# Reading an antibody interface, mutation by mutation

The target is an inhibitor I9 domain-containing protein from Tremella mesenterica: MSDQKQVIIRFRKSASEEEKQHVLESLKAKGAKVVNTDNVDSQFFPFVVVTLPENQYGALAQDFSSGDHPVVQHIEEDQKVSIQ

The starting binder is an antibody Fv: VH: QVQLVQSGGEVKKPGASVKVSCKASGYTIQYHIMSWVRQAPGQGLEWMGWILAILRKINYEQKFQGRVTMTTDTSTGTAYMELRSLTSDDTAVYYCARAAHLKRGGSSSLLYDVWGQGTTVTVSS VL: DIQLTQSPDSLAVSLGERATINCKSSQSLYYSNYQRNDLAWYQQKPGQPPKLLIYWASNRASGVPDRFSGSGSGTDFTLTISSLQAEDVAVYYCQQDYTLSPTFGGGTKVDIK

In silico complex, binder last:
């Protein structure tokens, strides 16, 4: 059983509702579970939070972080960091 | 039921600091923008800043930059606003306010659907 | 910063009469991506926090009576109370959420004549 990672998916502001939903369905097909979608349509910071199997995170990070993806701006692992 | 409960009123001397707490219940605090808004006696509303804890994003109004710190403790569901170097001009009621998630349009915005009860801070020599 | 100017500063209206409050923005609040105006109205009664009445210029928030309506576009916005009730005595604020640095109007005090 692979560990789960909590991951933040940042969408481009230009992304349509349909495009973002398509990305979410694609992530679910790869074993993602949705944690929070309250900000998916934020005018400032559109994002969702999912959990992913750890063995899927590296590949998805490479797919999304190149800067070329038309819908996803980037992904990042949700990290517990104290900010002072 | 979504609720924001703030810490009690405080009396401070000029030059001191104040830290106001805002306990959230009925929702998960880090997924919503939390704003701080103050109101001096007989005056209007003044936005001070906001925090979106999940993204570690903070935006302070320019006049408070350098003397305000906004934080969120996600383990207790509590937001904090600390204001330093107080003057008599800082005498006000301080509110925390949650940014709404509006179903129609689906957009998160800087509209405040839930407010704390307010914390009166009095700065007097 | 986007400045919001409310007028009048105060008004007195007889019970059952119409109250009209104006808010003017220093720049357009029309957000073309969503085809909406990012202007809200709040009601604040003495000793209470503000309460959201209207969002996106014309949408009533949940639980807000039908006598409250918002209108306007671009830079000029209006809050109308079609038939003033005693419980509507309050200060009303407009607020822009067009930018990441929201601002409020100066407020309009509504009293019974």
């Amino acid at each position: 059983m692979s560990d789960q990672k909590q991951v933040i998916i940042r969408f481009r502001k230009s992304a349509s509702e349909e495009e973002k939903q398509h990305v979410l369905e694609s992530l679910k097909a790869k074993g993602a579970k949705v944690v929070n979608t309250d900000n998916v349509d934020s005018q400032f910071f559109p994002f969702v939070v999912v959990t992913l199997p750890e063995n899927q995170y590296g590949a998805l990070a490479q797919d999304f972080s190149s800067g070329d993806h038309p819908v996803v701006q980037h992904i990042e692992e949700d990290q517990k960091v104290s900010i002072q | 039921q979504v609720q924001l409960v703030q810490s009690g009123g405080e009396v401070k001397k000029p030059g001191a600091s104040v830290k106001v707490s805002c306990k959230a219940s009925g929702y998960t605090i880090q997924y919503h923008i939390m704003s701080w808004v103050r109101q001096a006696p007989g005056q209007g509303l003044e936005w001070m800043g906001w925090i979106l804890a999940i993204l570690r994003k903070i935006n302070y109004e320019q006049k408070f930059q350098g003397r305000v710190t906004m934080t969120t403790d996600t383990s207790t569901g509590t937001a904090y606003m600390e204001l330093r170097s107080l003057t008599s001009d800082d005498t006000a009621v301080y509110y925390c306010a949650r940014a709404a998630h509006l179903k129609r349009g689906g957009s998160s915005s800087l509209l405040y659907d839930v407010w704390g009860q307010g914390t009166t801070v009095t700065v007097s020599s | 910063d986007i400045q919001l100017t409310q007028s009048p500063d105060s008004l007195a209206v007889s019970l059952g009469e119409r109250a009209t409050i104006n808010c003017k923005s220093s720049q357009s609040l029309y957000y073309s991506n969503y085809q909406r105006n990012d202007l809200a109205w709040y009601q604040q009664k003495p000793g209470q926090p503000p309460k959201l009445l209207i969002y996106w210029a014309s949408n009533r928030a949940s639980g807000v009576p039908d006598r409250f309506s918002g209108s306007g576009s671009g830079t000029d916005f209006t809050l109308t109370i079609s038939s003033l009730q005693a419980e509507d005595v309050a200060v009303y604020y407009c607020q822009q959420d067009y930018t990441l640095s929201p601002t409020f109007g100066g407020g309009t005090k509504v009293d019974i004549k």

Numbering runs sequentially along each chain. Binder residues are marked heavy or light, and unmarked residues belong to the target.

The site has a nonpolar patch, formed by I8 and F47 on strands and F44 and F45 in a loop. Around it lie polar residues, including R10, N36, D38, N39, Q43 and D78. Every structure and outcome here is a computed view of the interface, and none comes from a laboratory measurement.

Each mutant is made from, and compared with, the baseline: the best design so far.

## 1. Heavy L55R

How does heavy L55R alter the interaction with the target?

Result: The predicted interaction is greatly diminished. The leucine, in CDR-H2, nestles among I8, R10, F45 and F47. With arginine, the complex cannot be modelled reliably. A positive charge probably suits neither the nonpolar patch nor the neighbouring R10. We keep leucine.

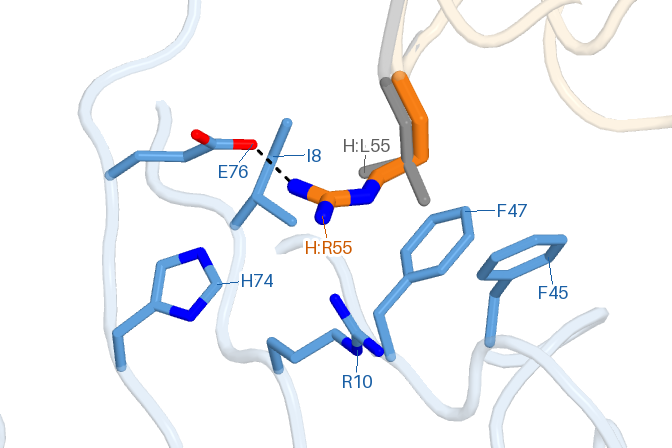
Heavy L55R near I8, R10, F45 and F47, with the old side chain gray, the new one orange and target residues blue. In every panel, a dashed line is a polar contact in that particular model; a bond that most other predictions lack is treated as absent in the text.

## 2. Heavy I54N

How does heavy I54N change the way the binder recognises the target?

Result: Predicted recognition worsens. Both side chains at this CDR-H2 position lie against I8 and F47. Heavy Y31 gains hydrogen bonds to Q6 and D78, and heavy R56 a salt bridge to E76, but these apparently cannot repay the cost of pressing a polar amide against a nonpolar surface. Isoleucine stays.

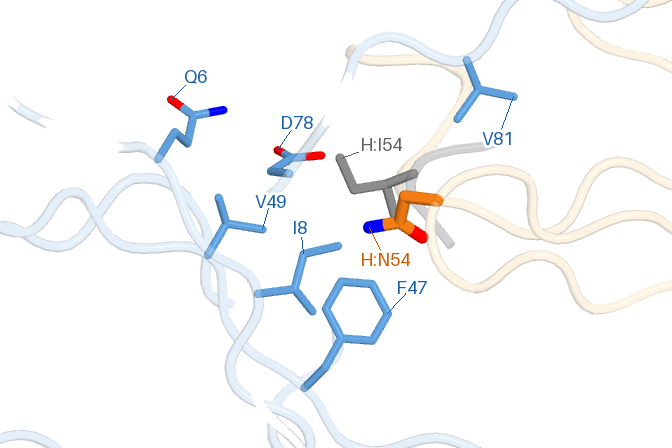
Heavy I54N with Q6, I8, F47 and D78.

## 3. Heavy Y31E + heavy K57I

If we make heavy Y31E + heavy K57I, do we lose affinity?

Result: Yes, predicted affinity falls. In CDR-H1, glutamate replaces the tyrosine's packing against N36 with a hydrogen bond and keeps the backbone bond to N39. In CDR-H2, isoleucine still meets F45 and removes a positive charge near R10.

Heavy R56 pairs with E76 and heavy H101 engages N39, but heavy L55 loses F45. Lost packing may outweigh the polar gains, though we cannot blame either mutation alone. Neither is kept.

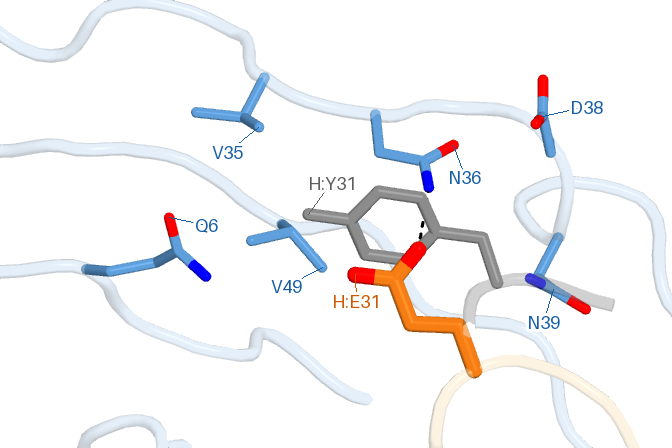
Heavy Y31E with N36, D38 and N39.

## 4. Light D97S

Would light D97S make this binder worse or better?

Result: Better, by prediction. The CDR-L3 aspartate only grazes F44, and serine only grazes Q43 and F44. The clearer change is nearby, where light D38 gains a hydrogen bond to Q43 as light Y34 loses its contact there. Removing the carboxylate may help Q43 settle against the light chain. This mutant becomes the baseline.

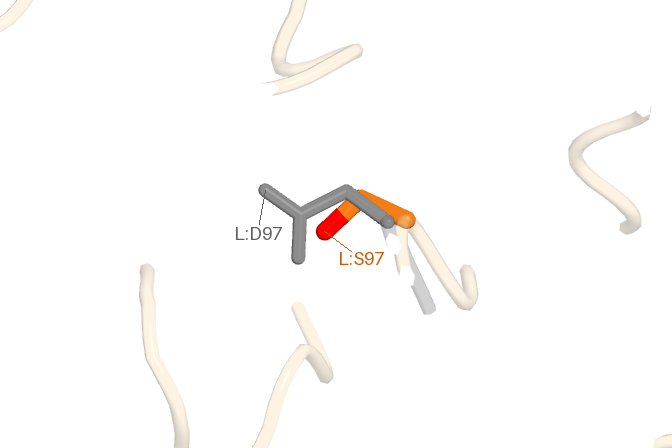
Light D97S, with no target residue close enough to be drawn.

## 5. Heavy L55S

What happens to binding in the heavy L55S mutant?

Result: It is predicted to drop sharply, and no dependable arrangement of the complex emerges. Serine is probably too small and polar to cover I8, R10, F45 and F47 as leucine does. Since a long charged residue and a short neutral one both fare badly, lost nonpolar packing is the likely common cause. The baseline stands.

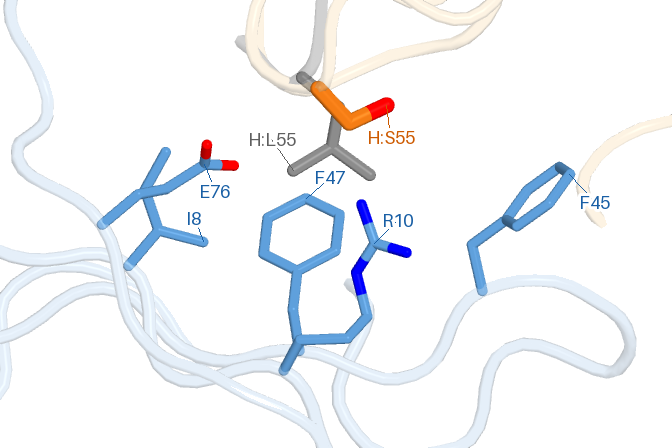
Heavy L55S with I8, R10, F45 and F47.

## 6. Heavy G106F + light S97G

What does heavy G106F + light S97G do to the interaction?

Result: The modelled interaction is essentially unaltered. Phenylalanine in CDR-H3 merely brushes D41, as glycine does, and light position 97 stays at the fringe of Q43 and F44. Heavy H32 gains packing and a hydrogen bond with D38, without evident net benefit. The serine hydroxyl seems dispensable, which fits the idea that removing aspartate is what helps there. We carry neither mutation forward.

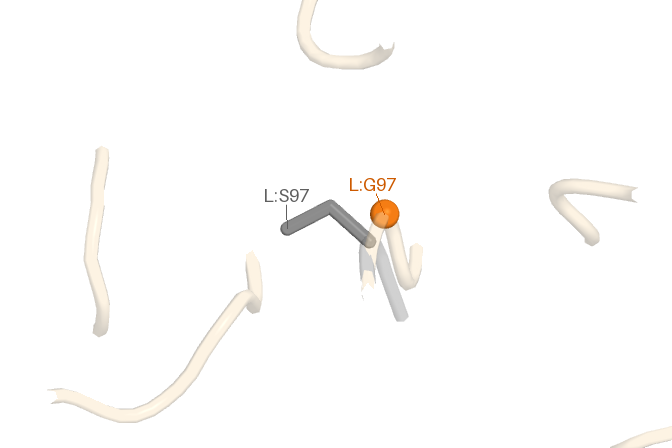
Light S97G, with no target residue near enough to show.

## 7. Heavy L52I + light Y31T

How does recognition respond to heavy L52I + light Y31T?

Result: Predicted recognition is about the same. In CDR-H2, leucine skims F45 and F47, whereas isoleucine rests against F47. In CDR-L1, the shorter threonine gives up most of the tyrosine's contact with Q43. Light Y34 picks up Q43, while heavy L55 loses R10. These gains and losses may cancel, and the baseline is unchanged.

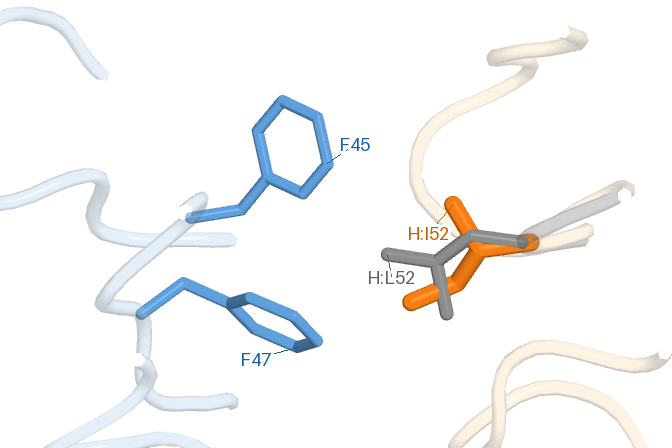
Heavy L52I with F45 and F47.

## 8. Light L100T

Does light L100T cost us affinity?

Result: No, we gain predicted affinity. Leucine in CDR-L3 contacts both F44 and F45, while threonine retains only F44. A smaller, partly polar side chain may fit more comfortably here, but the contacts do not explain the gain. Light L100T joins light D97S in the baseline.

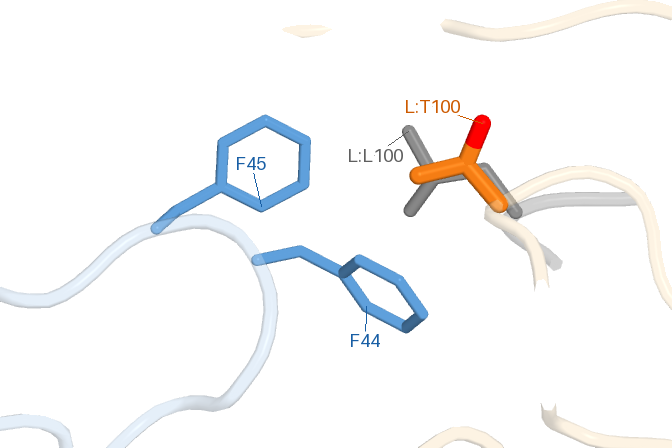
Light L100T with F44 and F45.

## 9. Heavy S108R

Would heavy S108R make binding worse or better?

Result: Worse, as computed. In the baseline, this CDR-H3 serine lightly touches S42 and Q43. Arginine reaches the backbone of D38 with a hydrogen bond. Heavy H32 and heavy H101 also gain bonds to D38, and the backbone of light Y98 bonds to Q43. The added bonds do not account for a decline; perhaps confining a long, charged side chain costs more than they return. Serine stays.

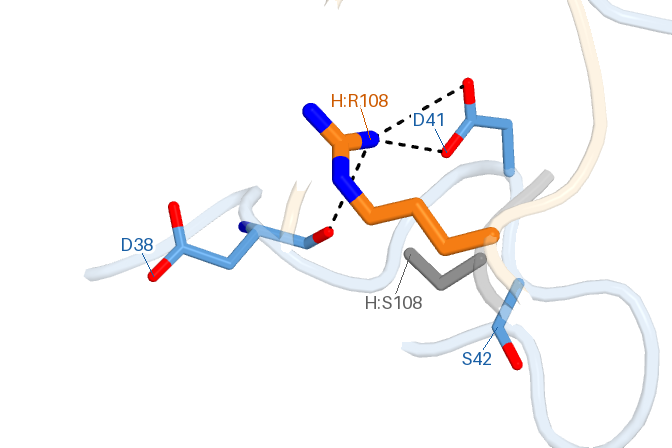
Heavy S108R with D38, D41 and S42.

## 10. Heavy H101N + light T99W

What happens to binding with heavy H101N + light T99W?

Result: It is expected to go down. The CDR-H3 histidine lies against D38 and hydrogen-bonds to N39. Asparagine keeps the packing but bonds to D38 instead. Tryptophan in CDR-L3, for all its bulk, only grazes F44, like the threonine it replaces.

Heavy Y31 gains Q6 and V49, and heavy H32 bonds to D38, but heavy L55 loses I8. The losses at N39 and I8 may matter, though we cannot separate the mutations. Both are dropped.

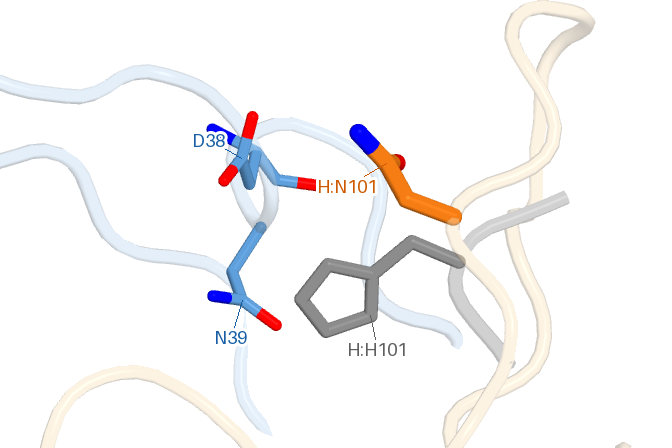
Heavy H101N with D38 and N39.

## 11. Heavy Y31Q

How does heavy Y31Q affect the interaction?

Result: The predicted interaction is diminished. Glutamine preserves the backbone hydrogen bond to N39, which needs no particular side chain, but loses the packing against N36. Heavy H32 gains D38 and heavy I33 gains F45, while heavy L55 slips off I8. A flexible amide seems a poor substitute for the broad aromatic ring, and tyrosine stays.

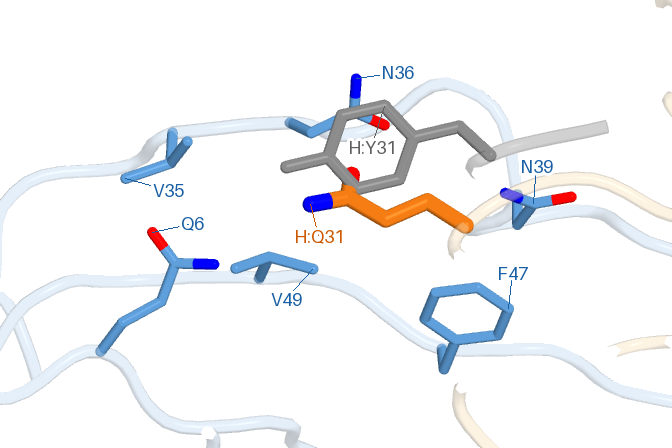
Heavy Y31Q with V35, N36 and N39.

## 12. Heavy Y31N

How does heavy Y31N alter recognition?

Result: Modelled recognition worsens. Again the backbone bond to N39 survives and the N36 packing disappears. In CDR-H3, heavy G105 gains a backbone bond to D41 as heavy S107 loses its own, and heavy H101 no longer lies against D38. Every replacement of this tyrosine so far sacrifices the N36 packing, suggesting that the ring matters. We keep the baseline.

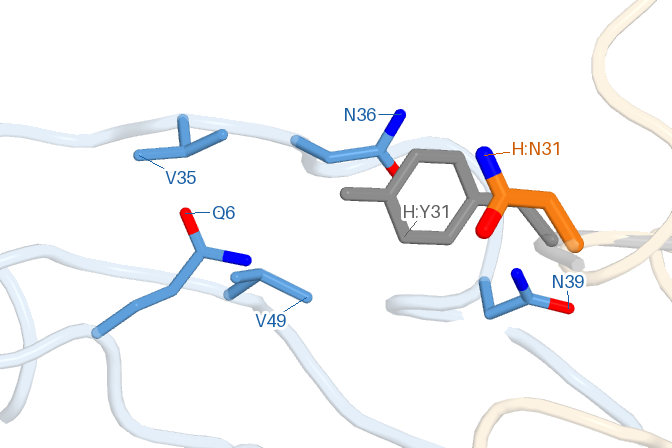
Heavy Y31N with Q6, N36 and N39.

## 13. Heavy Q30R + light N33K

If we make heavy Q30R + light N33K, do we lose affinity?

Result: No, predicted affinity rises. Neither original residue holds a steady contact with the target. Arginine in CDR-H1 now forms a salt bridge with D78 and lies along K80. Lysine in CDR-L1 hydrogen-bonds to the backbone of K13 and A15, although it approaches the positive K20. Heavy T71, in the framework, also gains Q84.

Long basic side chains appear to reach partners that the amides miss, but we cannot divide the credit. Both enter the baseline.

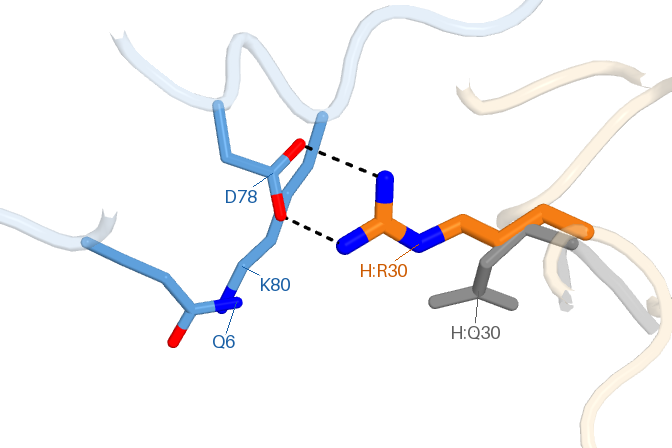
Heavy Q30R with Q6, D78 and K80.

## 14. Heavy L110I + light Y34F

Would heavy L110I + light Y34F leave the binder worse or better?

Result: Neither, by prediction. Isoleucine in CDR-H3 meets F44 just as leucine does. In CDR-L1, tyrosine brushes D41, whereas phenylalanine rests against Q43. Heavy S108 gains a hydrogen bond to N39, and light T100 reaches F45. Both swaps largely preserve side-chain character, which may explain the even outcome. Neither is adopted.

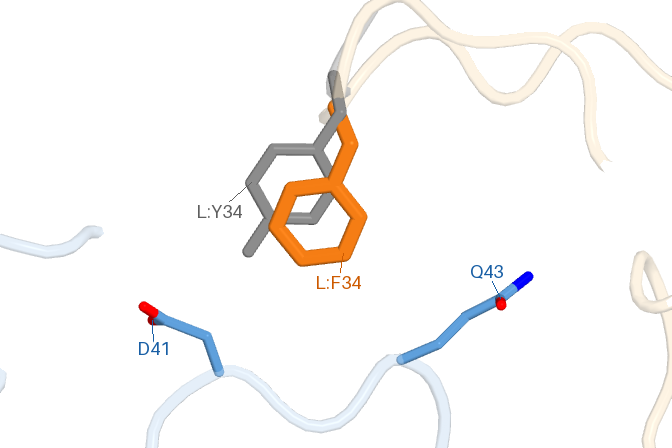
Light Y34F with D41 and Q43.

## 15. Heavy L55I + light Y98R

What happens to binding in the heavy L55I + light Y98R mutant?

Result: It is expected to stay put. Isoleucine retains the leucine's contacts with I8, R10, F45 and F47, supporting the idea that this position needs a branched nonpolar side chain. In CDR-L3, tyrosine skims Q43 and F44, while arginine bonds to Q43 through its own backbone.

Heavy D73 gains I83, heavy T74 bonds to S82, and heavy S107 bonds to S42, with no clear net advantage. The baseline holds.

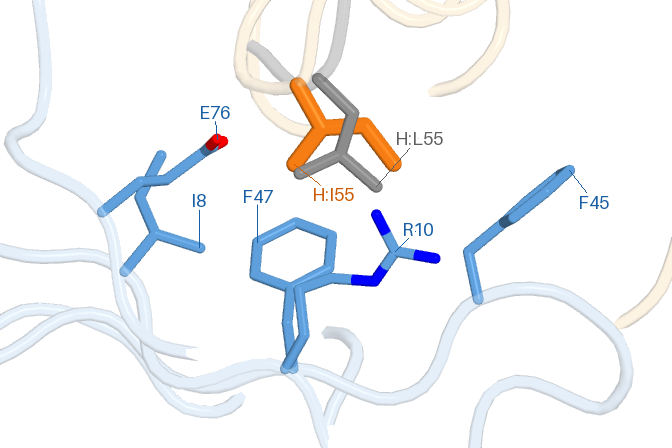
Heavy L55I with I8, R10, F45 and F47.

## 16. Light Y31H + light T99K

How does light Y31H + light T99K alter the interaction?

Result: The computed interaction is much the same. Histidine offers another ring against Q43, and lysine, like threonine, hardly reaches F44. Light Y34 and the backbone of light S97 gain contacts with Q43, and light K33 is no longer close to K20. The new residues seem to do the same jobs as the old, and neither is kept.

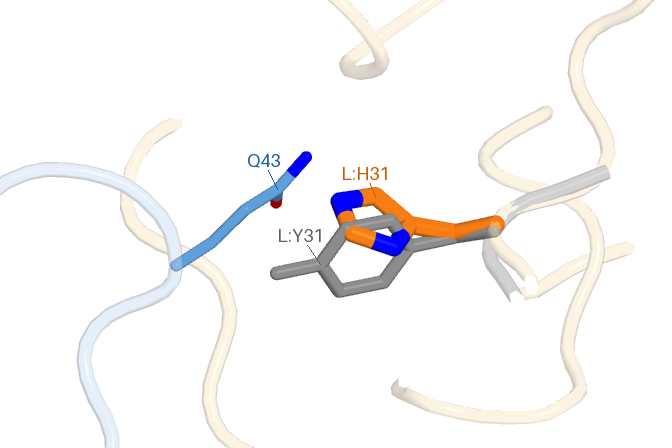
Light Y31H with Q43.

## 17. Heavy R56G + light Y31N

What does heavy R56G + light Y31N do to recognition?

Result: Predicted recognition is essentially unchanged. The CDR-H2 arginine only grazes I83, so glycine, with no steady contact, gives up little. Asparagine retains just a faint contact with Q43, but light Y34 and the backbone of light S97 engage that residue and may compensate. Light K33 loses both its bond to A15 and its proximity to K20. The baseline stays.

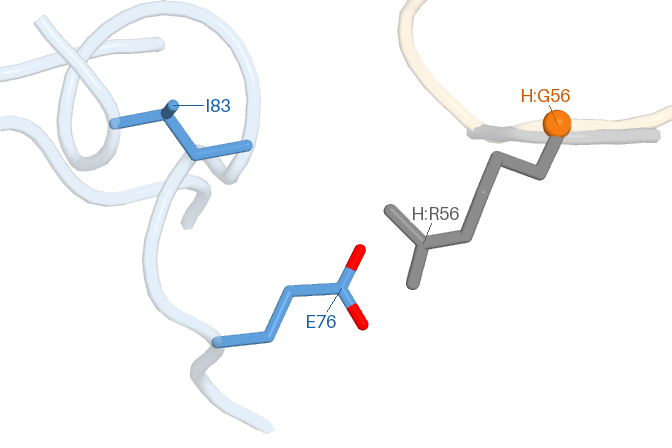
Heavy R56G with E76 and I83.

## What does this target want?

The best design carries heavy Q30R + light N33K + light D97S + light L100T. It is predicted to be far better than the start, and its interface is modelled with confidence.

Its sequence is: VH: QVQLVQSGGEVKKPGASVKVSCKASGYTIRYHIMSWVRQAPGQGLEWMGWILAILRKINYEQKFQGRVTMTTDTSTGTAYMELRSLTSDDTAVYYCARAAHLKRGGSSSLLYDVWGQGTTVTVSS VL: DIQLTQSPDSLAVSLGERATINCKSSQSLYYSKYQRNDLAWYQQKPGQPPKLLIYWASNRASGVPDRFSGSGSGTDFTLTISSLQAEDVAVYYCQQSYTTSPTFGGGTKVDIK

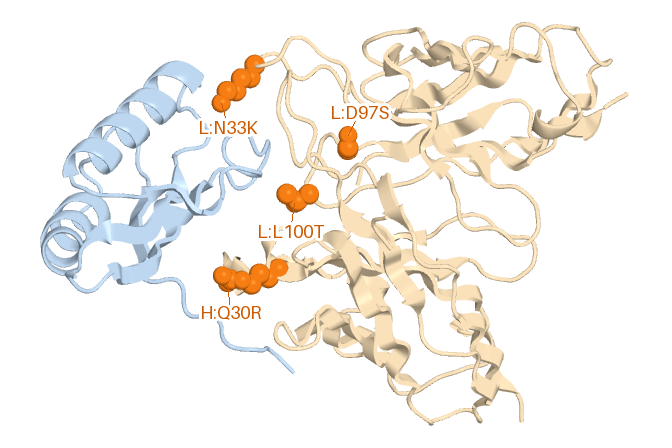
The whole final complex, with the target pale blue, the binder pale orange and side chains that differ from the start as orange spheres.

Above all, the predictions favor nonpolar cover for I8, F45 and F47: isoleucine at heavy 54 and leucine or isoleucine at heavy 55, alongside heavy W50 and heavy L52. They also favor tyrosine at heavy 31 against N36. Heavy H101 spans D38 and N39, though its value is never tested alone.

Around Q43 and F44, they favor a small neutral residue at light 97, threonine over leucine at light 100, and serine over arginine at heavy 108. Light R36 and light D38 hydrogen-bond to Q43, leucine or isoleucine at heavy 110 meets F44, and light 31 appears tolerant in paired mutants. At the edges, they favor heavy R30 and light K33 together, reaching D78 and the backbone of K13 and A15.

The predictions argue against polar or charged replacements at heavy 54 and heavy 55, and against removing the ring at heavy 31. Extra hydrogen bonds elsewhere do not reliably make up for either change.